Substitutions in an antibody Fv directed at a P-II family nitrogen regulator

A loop lysine stood out on the target, a P-II family nitrogen regulator from Eubacteriales, because the starting antibody engaged both its charged side chain and its backbone. The rest of the site was largely helical, mixing charged residues with a tyrosine and a leucine. All structures and effects on binding were computed, and none was measured.

Target sequence: MKDTKYELLIVIANQGYSGLIMDAARSENAGGGTVIHAKGTGMERAEQFLGVSLAAEKEMVLIVIKREDKNRIMRAIMDQAGTASKARSVILSLPVTSTAGLRLLEDEEPEAGIEE

Starting Fv: VH: QVQLTESGPGLVAPSQSLSITCTVSGFSLSSSLVHWVRQPPGKGLEWLVVIYNPGETDYNSALKSRLSISKDNSKSQVFLKMNSLQTDDTAMYYCARLDAKGYWGQGTTLTVSS VL: DIELTQSPATLSVTPGDSVSLSCRASQSVDDSLHWYQQKSHESPRLLIKYATTLQSGIPSRFSGSGSGTDFTLSINSVETEDFGMYFCQQRKEYPYTFGGGTKLEIK

Computed backbone of the complex, before any changes:
Amino acid sequence: MKDTKYELLIVIANQGYSGLIMDAARSENAGGGTVIHAKGTGMERAEQFLGVSLAAEKEMVLIVIKREDKNRIMRAIMDQAGTASKARSVILSLPVTSTAGLRLLEDEEPEAGIEE
Amino acid sequence: QVQLTESGPGLVAPSQSLSITCTVSGFSLSSSLVHWVRQPPGKGLEWLVVIYNPGETDYNSALKSRLSISKDNSKSQVFLKMNSLQTDDTAMYYCARLDAKGYWGQGTTLTVSS
Amino acid sequence: DIELTQSPATLSVTPGDSVSLSCRASQSVDDSLHWYQQKSHESPRLLIKYATTLQSGIPSRFSGSGSGTDFTLSINSVETEDFGMYFCQQRKEYPYTFGGGTKLEIK
Repeated sequence: MKDTKYELLIVIANQGYSGLIMDAARSENAGGGTVIHAKGTGMERAEQFLGVSLAAEKEMVLIVIKREDKNRIMRAIMDQAGTASKARSVILSLPVTSTAGLRLLEDEEPEAGIEE
Repeated sequence: QVQLTESGPGLVAPSQSLSITCTVSGFSLSSSLVHWVRQPPGKGLEWLVVIYNPGETDYNSALKSRLSISKDNSKSQVFLKMNSLQTDDTAMYYCARLDAKGYWGQGTTLTVSS
Repeated sequence: DIELTQSPATLSVTPGDSVSLSCRASQSVDDSLHWYQQKSHESPRLLIKYATTLQSGIPSRFSGSGSGTDFTLSINSVETEDFGMYFCQQRKEYPYTFGGGTKLEIK
């Protein structure tokens, strides 16, 4: 079964670190990403109480990348913004099965041999 | 080409303060993490502190009360300060990028002696 | 803090021998275990990253294995330039910690 050549990285980190995450990703040829503000619900202890935003404020960074770059980009993000850092990033990757409207690769050349 | 270069005072008396500068080139401090690691003579390596954007720091808790770190992105410099020096702070002090590429400075020696 | 214990403390070998150096972590560091070589009066040099990945520019006679708590650095057919100190480092959590080192010396 053939899918696209792309992967979706989902990076979940503490609020304020999306810049660090994207800088790390771009160091290995990622393009841009999309940041979603989020709240975590798996907190230890009773930190979910009373509306105090302890470490629950999160950002989710969505990055579409070429599959061939996945391991390098994930390693770069974890080296700079991983679990040891205050960003405490967690990364999930999903295969991208189809796309529409994708303009991810600005340095992309038209593919040779496209038959039309 | 990536380079990191430490400069410091060399010899310091006990109870005084250390100030070491790491000057970097070939990469931007605004997008990289810089760590400090020390090595007493003939002994192993001890991680001290890291600084990263937007000025975040993580310290070795055993030394946190005596350490401070700052940087000046425009000068490409990272500054390490350690207070209340003791003779067992005698070591080679390195600044380094501890990412997957592993760049280290040549180190600068600190001797704490009366 | 995660303690890394290296063994043996010293290996005395003849060039051409093959050796293995051990690093044991006090708790799992997954694959966040890295190996350095340090020659006299030099800064550390990264050899192996993420337990098994050879750093660019490092001779293929070096290899790493292991995960979790038990790790091995192997040198196939030691050369005279390989003598020096070898350290492991974990980067799973702060404070980053290093092993006490293994000295590789000529017999």

Numbering runs sequentially along each chain rather than by an antibody scheme. Antibody residues are marked heavy or light, and unmarked residues belong to the target. Initially, heavy CDR2 surrounded the lysine, Lys86, heavy CDR3 met Asp79, and light Asp31 formed a salt bridge with Arg75. Each trial was compared with the working design, the best obtained up to that point.

The first trial combined heavy S32Q, L33S and Y52K with light Y50E and gave a large predicted loss. Heavy Tyr52 had rested against Leu20, Ser85 and Lys86 and hydrogen-bonded to the Lys86 backbone, while heavy Leu33 touched Gln80. The variant could not be placed reliably, so its contacts were unknown. Exchanging a ring for a positive charge beside Lys86 was one plausible cause.

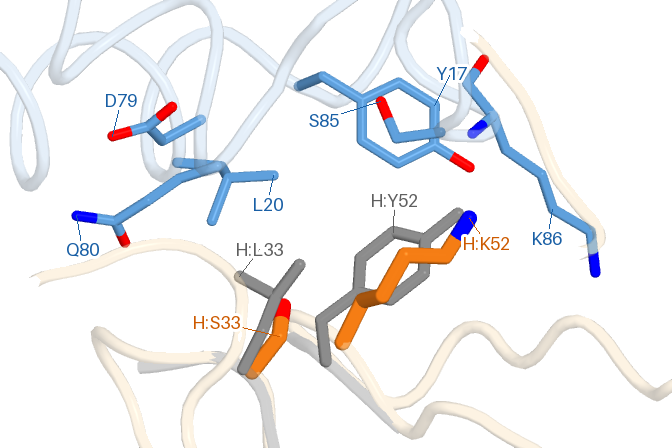
Heavy Y52K and L33S overlaid on the earlier pose near Leu20, Gln80 and Lys86, with old side chains gray, new ones orange and target residues blue. Here and below, any dashes link polar atoms that lie close in one sampled model; the text follows the consensus of the predictions, so the two can differ.

Heavy S30Y, S32Y, D58I and D99P were predicted to weaken binding greatly, leaving no dependable pose. The serines had only grazed Asp23 and Gln80, whereas heavy Asp58 had contacted Lys86 and heavy Asp99 had contacted Asp79. The tyrosines may have crowded the interface, and proline may have distorted heavy CDR3.

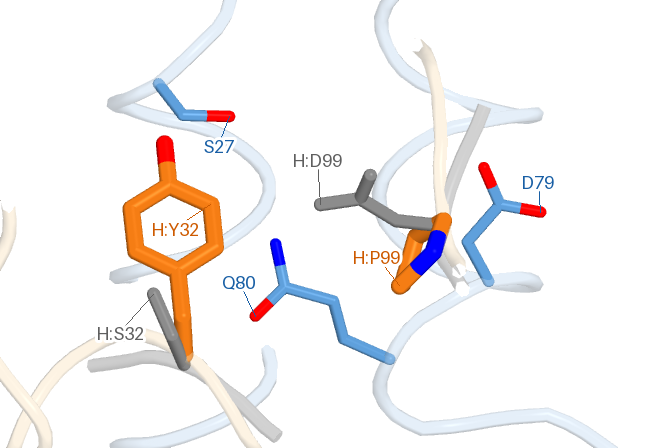
Heavy D99P and S32Y overlaid on the earlier pose beside Ser27, Asp79 and Gln80.

Heavy S32E and E56P with light Y50D and R91L also produced a large predicted loss, with the binding mode unresolved. Proline removed the carboxylate that had paired heavy Glu56 with Lys86. Light Tyr50 had lain against Arg75 and hydrogen-bonded to Asp79, and an aspartate there would offer less surface and might repel Asp79.

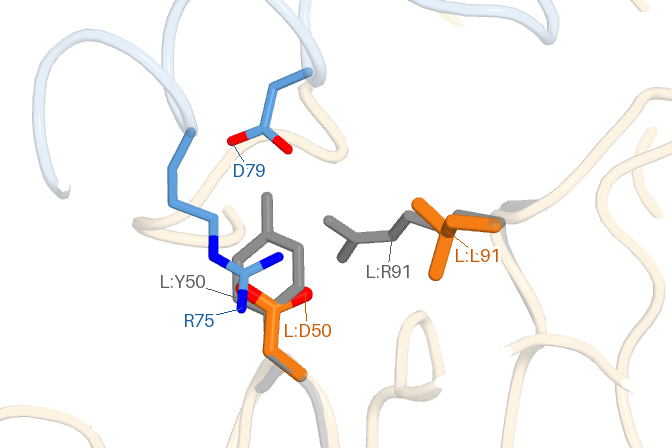
Light Y50D and R91L overlaid on the earlier pose near Arg75 and Asp79.

In the fourth trial, heavy A100N with light Y50D and Y94W was predicted to weaken binding sharply. Heavy Ala100 had bonded to Asp79 through its backbone, and light Tyr94 had touched Ala84. Both gave way to bulkier residues, but with no trustworthy pose, crowding could not be distinguished from the removal of light Tyr50.

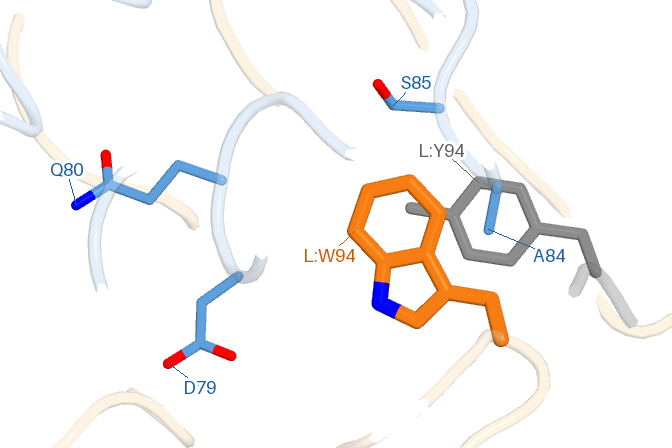
Light Y94W beside Asp79, Gln80, Ala84 and Ser85.

Heavy P54M and D58S with light Y50E and Y94G brought another large predicted loss and an uncertain pose. Heavy Pro54 had sat against Tyr17, and methionine replaced its rigid ring with a flexible chain. The other substitutions stripped away side chains that had met Lys86, Arg75 and Ala84, probably leaving too little contact surface.

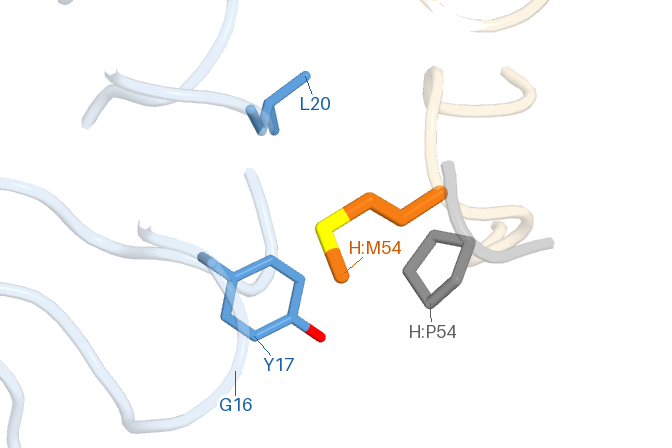
Heavy P54M overlaid on the earlier pose near Gly16, Tyr17 and Leu20.

Heavy E56D and T57A with light T53D and Y96R were predicted to strengthen binding greatly. Light Thr53 had made no steady contact, but the aspartate formed a salt bridge with Arg75. Light Tyr96 had only brushed Ala84, whereas the arginine paired with the Asp79 side chain and hydrogen-bonded to its backbone. The shorter heavy Asp56 gave up the salt bridge to Lys86, though still touching it, and hydrogen-bonded to Tyr17. Heavy Ala57 lost the backbone bond that threonine had made to Lys86.

The pose also shifted. Heavy Asp99 and Ala100 released Asp79, heavy Ser31 moved from Asp23 to Gly19, heavy Ser32 bonded to Asp23, and heavy Leu33 reached Leu20. Complementary charges at Arg75 and Asp79 offered a likely explanation for the gain, although no substitution was tested alone. All four were carried into the working design.

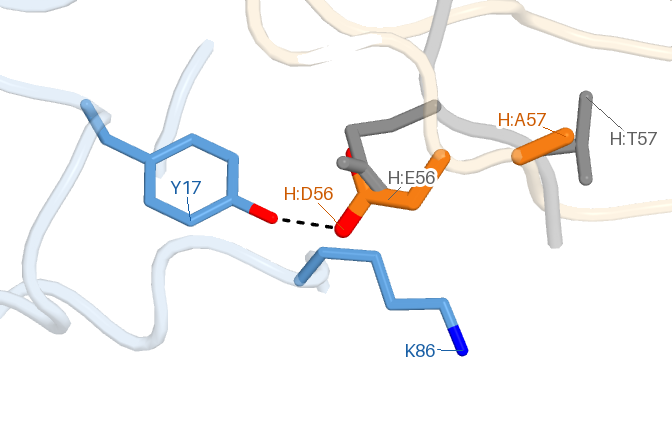
Heavy E56D and T57A beside Tyr17 and Lys86.

Heavy N53L and A100K with light D31Y led to a large predicted loss, and no reliable complex emerged. Leucine could not reproduce the hydrogen bond from heavy Asn53 to the Gly16 backbone, nor tyrosine the salt bridge from light Asp31 to Arg75. The lysine also added length where heavy Ala100 had skimmed Ser27 and Glu28.

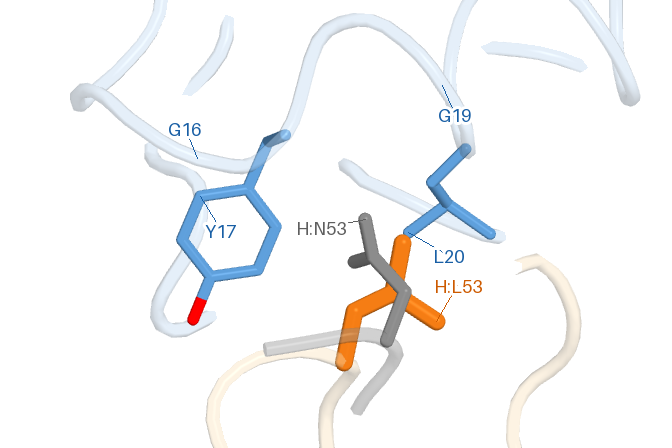
Heavy N53L near Gly16, Tyr17, Gly19 and Leu20.

The eighth trial, heavy S31Y and Y52F with light D30S and D53E, was predicted to weaken binding markedly and left the pose in doubt. Phenylalanine preserved the ring of heavy Tyr52 but lacked the hydroxyl that had probably supplied its bond to the Lys86 backbone. Heavy Ser31 had fitted against Gly19, where a tyrosine might have found little room.

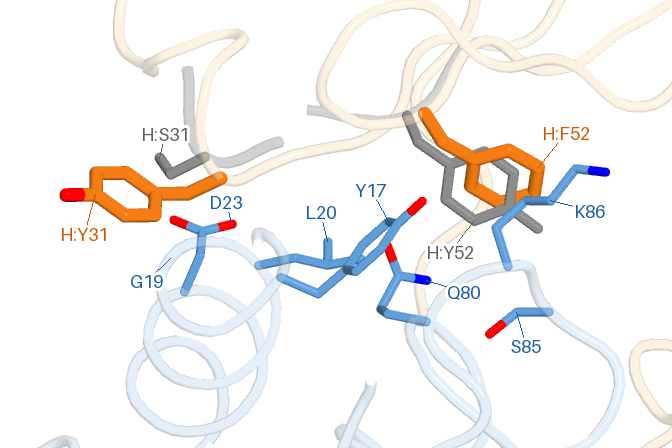
Heavy Y52F and S31Y overlaid on the earlier pose near Tyr17, Gly19, Asp23 and Lys86.

Heavy P54V, D56T and R97V with light Y50K gave a large predicted loss without a credible pose. Valine could not replace the salt bridge between heavy Arg97 and Asp23, and the heavy CDR2 substitutions altered residues contacting Tyr17. Light Tyr50 had covered Arg75 and Asp79 and bonded to the Arg75 backbone; lysine there may have been repelled by the arginine.

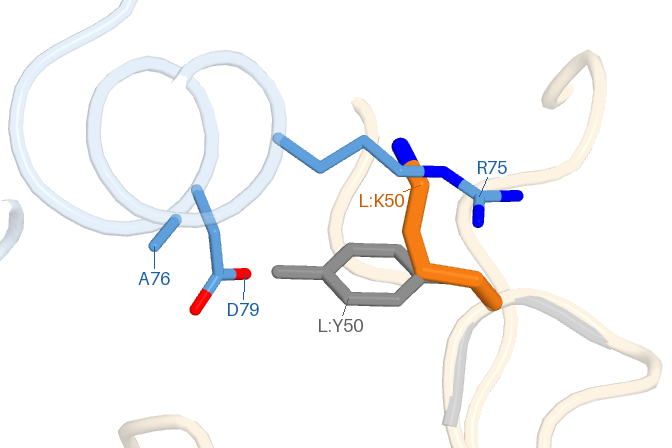
Light Y50K overlaid on the earlier pose beside Arg75, Ala76 and Asp79.

For heavy L33M, Y52T and D56G with light Y50H, the predicted loss was again large and the placement uncertain. Threonine was probably too short to span Tyr17, Ser85 and Lys86 as heavy Tyr52 had, and glycine removed the side chain bonded to Tyr17. Histidine offered only a smaller ring against Arg75 and Asp79.

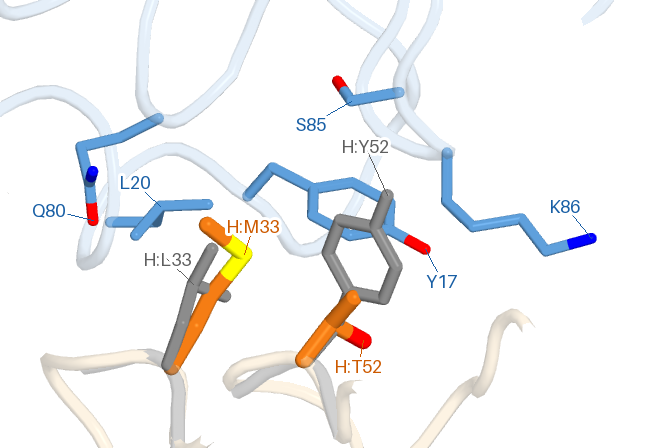
Heavy Y52T and L33M overlaid on the earlier pose near Tyr17, Leu20, Gln80 and Lys86.

Heavy L33A, L98F and A100S were predicted to strengthen binding. Heavy Ala100 had made only glancing contact with Ser27 and Glu28, and serine hydrogen-bonded to both, its small hydroxyl apparently suiting this polar patch. Heavy Phe98 retained the backbone bond to Gln80 made by leucine. Heavy Ala33 surrendered most of the former contact with Leu20 and Gln80, while light Tyr94 settled against Ala84 and heavy Ser32 lost its bond to Asp23. The serine's new bonds were the most evident explanation, though its contribution was not isolated. The working design took on all three substitutions.

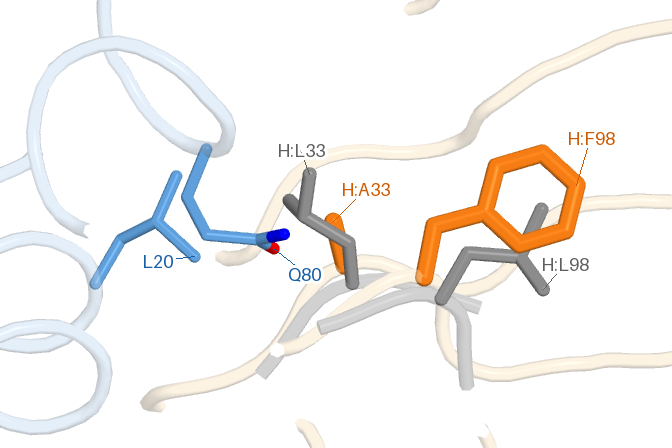
Heavy L98F and L33A near Leu20 and Gln80.

Heavy D58L and D99Y with light D53E produced a predicted loss. Heavy Tyr99 reached much further than aspartate had, touching Ala24, Ser27 and Gln80 and hydrogen-bonding to Asp23, and light Glu53 kept the salt bridge to Arg75. However, heavy Leu58 lost the salt bridge that aspartate had made with Lys86. The bonds from heavy Tyr52 to the Lys86 backbone and from the heavy Phe98 backbone to Gln80 also disappeared. The added surface seemed not to compensate for these polar contacts.

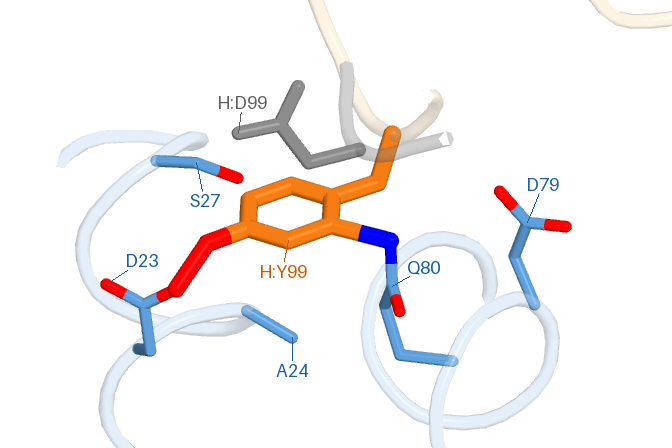
Heavy D99Y among Asp23, Ala24, Ser27, Asp79 and Gln80.

Heavy F98L and S100Y with light D53E were predicted to weaken binding substantially. Heavy Tyr100 leaned on Ser27 but made neither of the serine's hydrogen bonds. Heavy Leu98 lost the backbone bond to Gln80, which leucine had supported earlier, suggesting that the neighboring tyrosine had disturbed the loop. Light Glu53 still paired with Arg75 but now lay close to the like charge of Glu28.

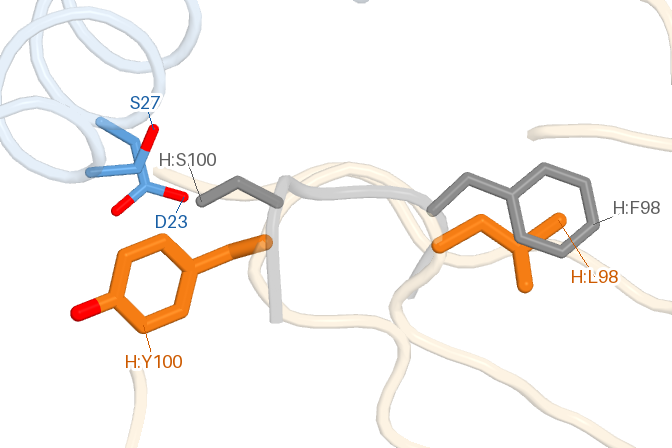
Heavy S100Y and F98L near Asp23 and Ser27, with the earlier binder overlaid on the new pose.

With heavy P54L and light D53G, R91G and Y94K, binding was predicted to weaken. Heavy Leu54 preserved the proline's contacts with Gly16 and Tyr17. The glycines, however, abolished the salt bridges from light Asp53 to Arg75 and from light Arg91 to Asp79, and light Lys94 left the tyrosine's place against Ala84 and Ser85. The pose shifted, and heavy Tyr52 moved toward Leu20, losing its bond to the Lys86 backbone. The lost charge pairs may have helped to hold the earlier orientation.

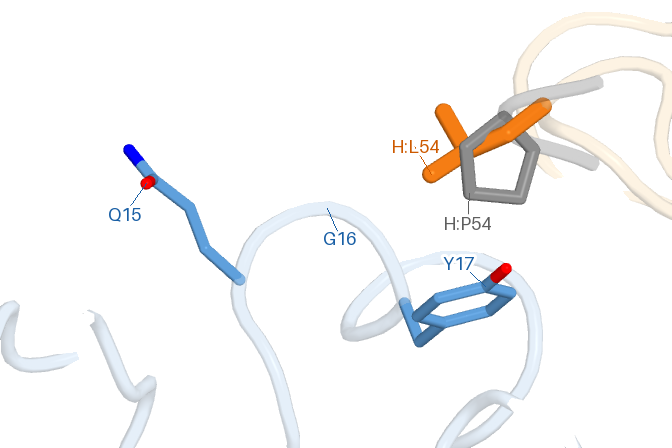
Heavy P54L beside Gln15, Gly16 and Tyr17.

Heavy D56R and D58E with light Y50P resulted in a large predicted loss, and the complex could not be modelled with confidence. Arginine introduced a positive charge where heavy Asp56 had touched Lys86, and glutamate lengthened the neighboring salt-bridge partner. Proline removed the light-chain ring lying over Arg75 and Asp79 and may have strained that loop.

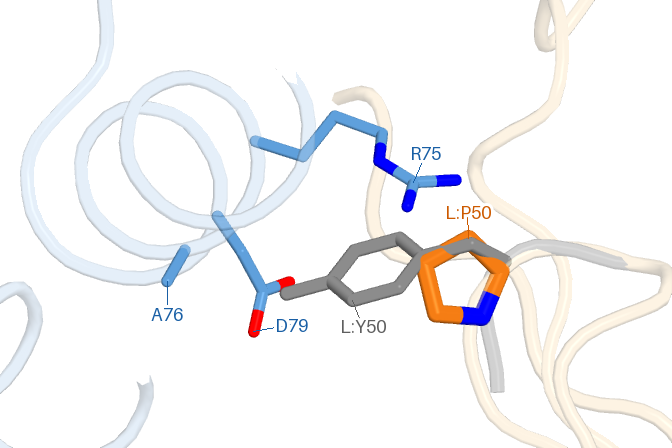
Light Y50P overlaid on the earlier pose near Arg75, Ala76 and Asp79.

Heavy S100T with light Y50P, E93G and Y94H was likewise predicted to weaken binding greatly, with no settled pose. Threonine retained a hydroxyl that might have served Ser27 and Glu28. Its effect could not be judged, because the light tyrosines covering Arg75, Asp79, Ala84 and Ser85 were replaced at the same time.

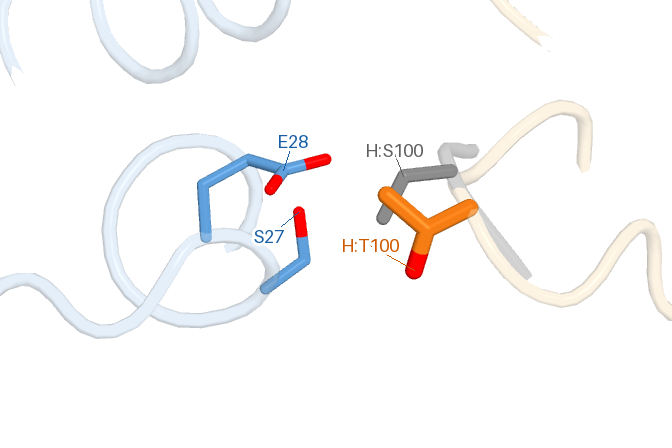
Heavy S100T overlaid on the earlier pose beside Ser27 and Glu28.

Heavy D56E and S100G with light D31S and R96G gave a large predicted loss. Heavy Glu56 kept the hydrogen bond to Tyr17 and the contact with Lys86, so it seemed the least likely cause. Heavy Gly100 lost the bonds to Ser27 and Glu28, light Ser31 lost the salt bridge to Arg75, and light Gly96 no longer held Asp79. Heavy Arg97 also parted from Asp23. A new hydrogen bond from light Ser32 to Asp79 was apparently a poor replacement.

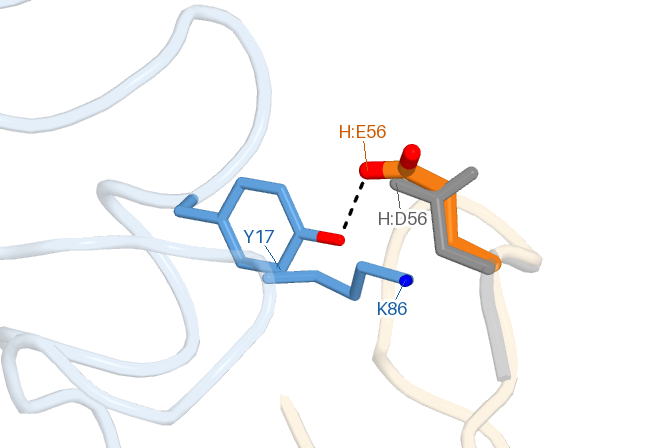
Heavy D56E beside Tyr17 and Lys86.

Heavy K101S with light R91S and R96H caused a large predicted loss and left the pose undetermined. Heavy Lys101 had been marginal to the interface, near Ser27, but both light arginines had formed salt bridges with Asp79. Serine and a mostly neutral histidine lacked their reach and charge, which probably left Asp79 poorly compensated.

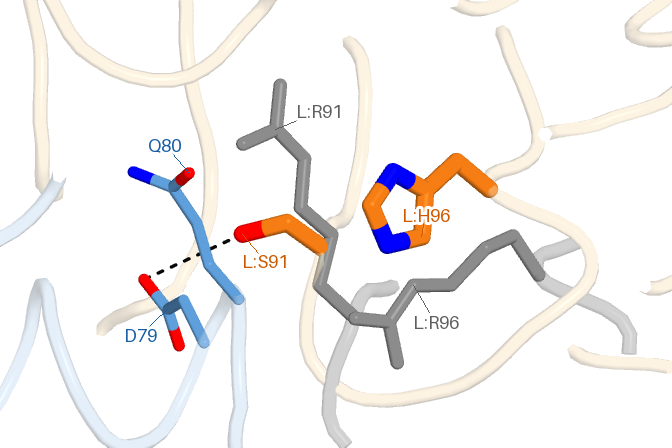
Light R91S and R96H near Asp79 and Gln80.

The best design overall came from the eleventh trial and carried heavy L33A, E56D, T57A, L98F and A100S with light T53D and Y96R. Its interface was modelled confidently, and it showed a large predicted gain over the starting Fv.

Final Fv: VH: QVQLTESGPGLVAPSQSLSITCTVSGFSLSSSAVHWVRQPPGKGLEWLVVIYNPGDADYNSALKSRLSISKDNSKSQVFLKMNSLQTDDTAMYYCARFDSKGYWGQGTTLTVSS VL: DIELTQSPATLSVTPGDSVSLSCRASQSVDDSLHWYQQKSHESPRLLIKYATDLQSGIPSRFSGSGSGTDFTLSINSVETEDFGMYFCQQRKEYPRTFGGGTKLEIK

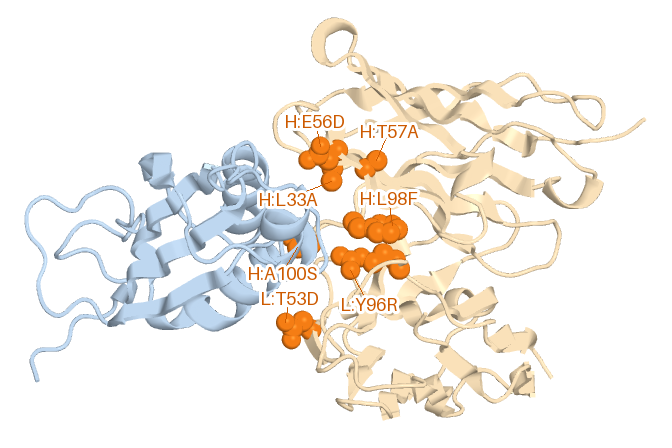
The whole final complex, with the target pale blue, the binder pale orange and side chains that differ from the start as orange spheres.

Taken together, the predictions favored a binder that answered the target's charges. Arg75 was met by light Asp31 and Asp53, Asp79 by light Arg91 and Arg96, Asp23 by heavy Arg97, Glu28 by the framework residue light Lys49, and Lys86 by heavy Asp58. Tyrosines were preferred at light 50 over Arg75 and Asp79, at light 94 against Ala84 and Ser85, and at heavy 52 against Tyr17, Ser85 and Lys86. Small polar side chains suited heavy 100 beside Ser27 and Glu28 and heavy 53 beside Gly16, while an acid at heavy 56 served Tyr17 and the heavy 98 backbone held Gln80.

The predictions disfavored removing those charges or tyrosines, placing positive residues beside Lys86 or Arg75, and adding bulk at heavy 31 or 100. Because substitutions were always made in groups, these preferences remained inferences about individual positions.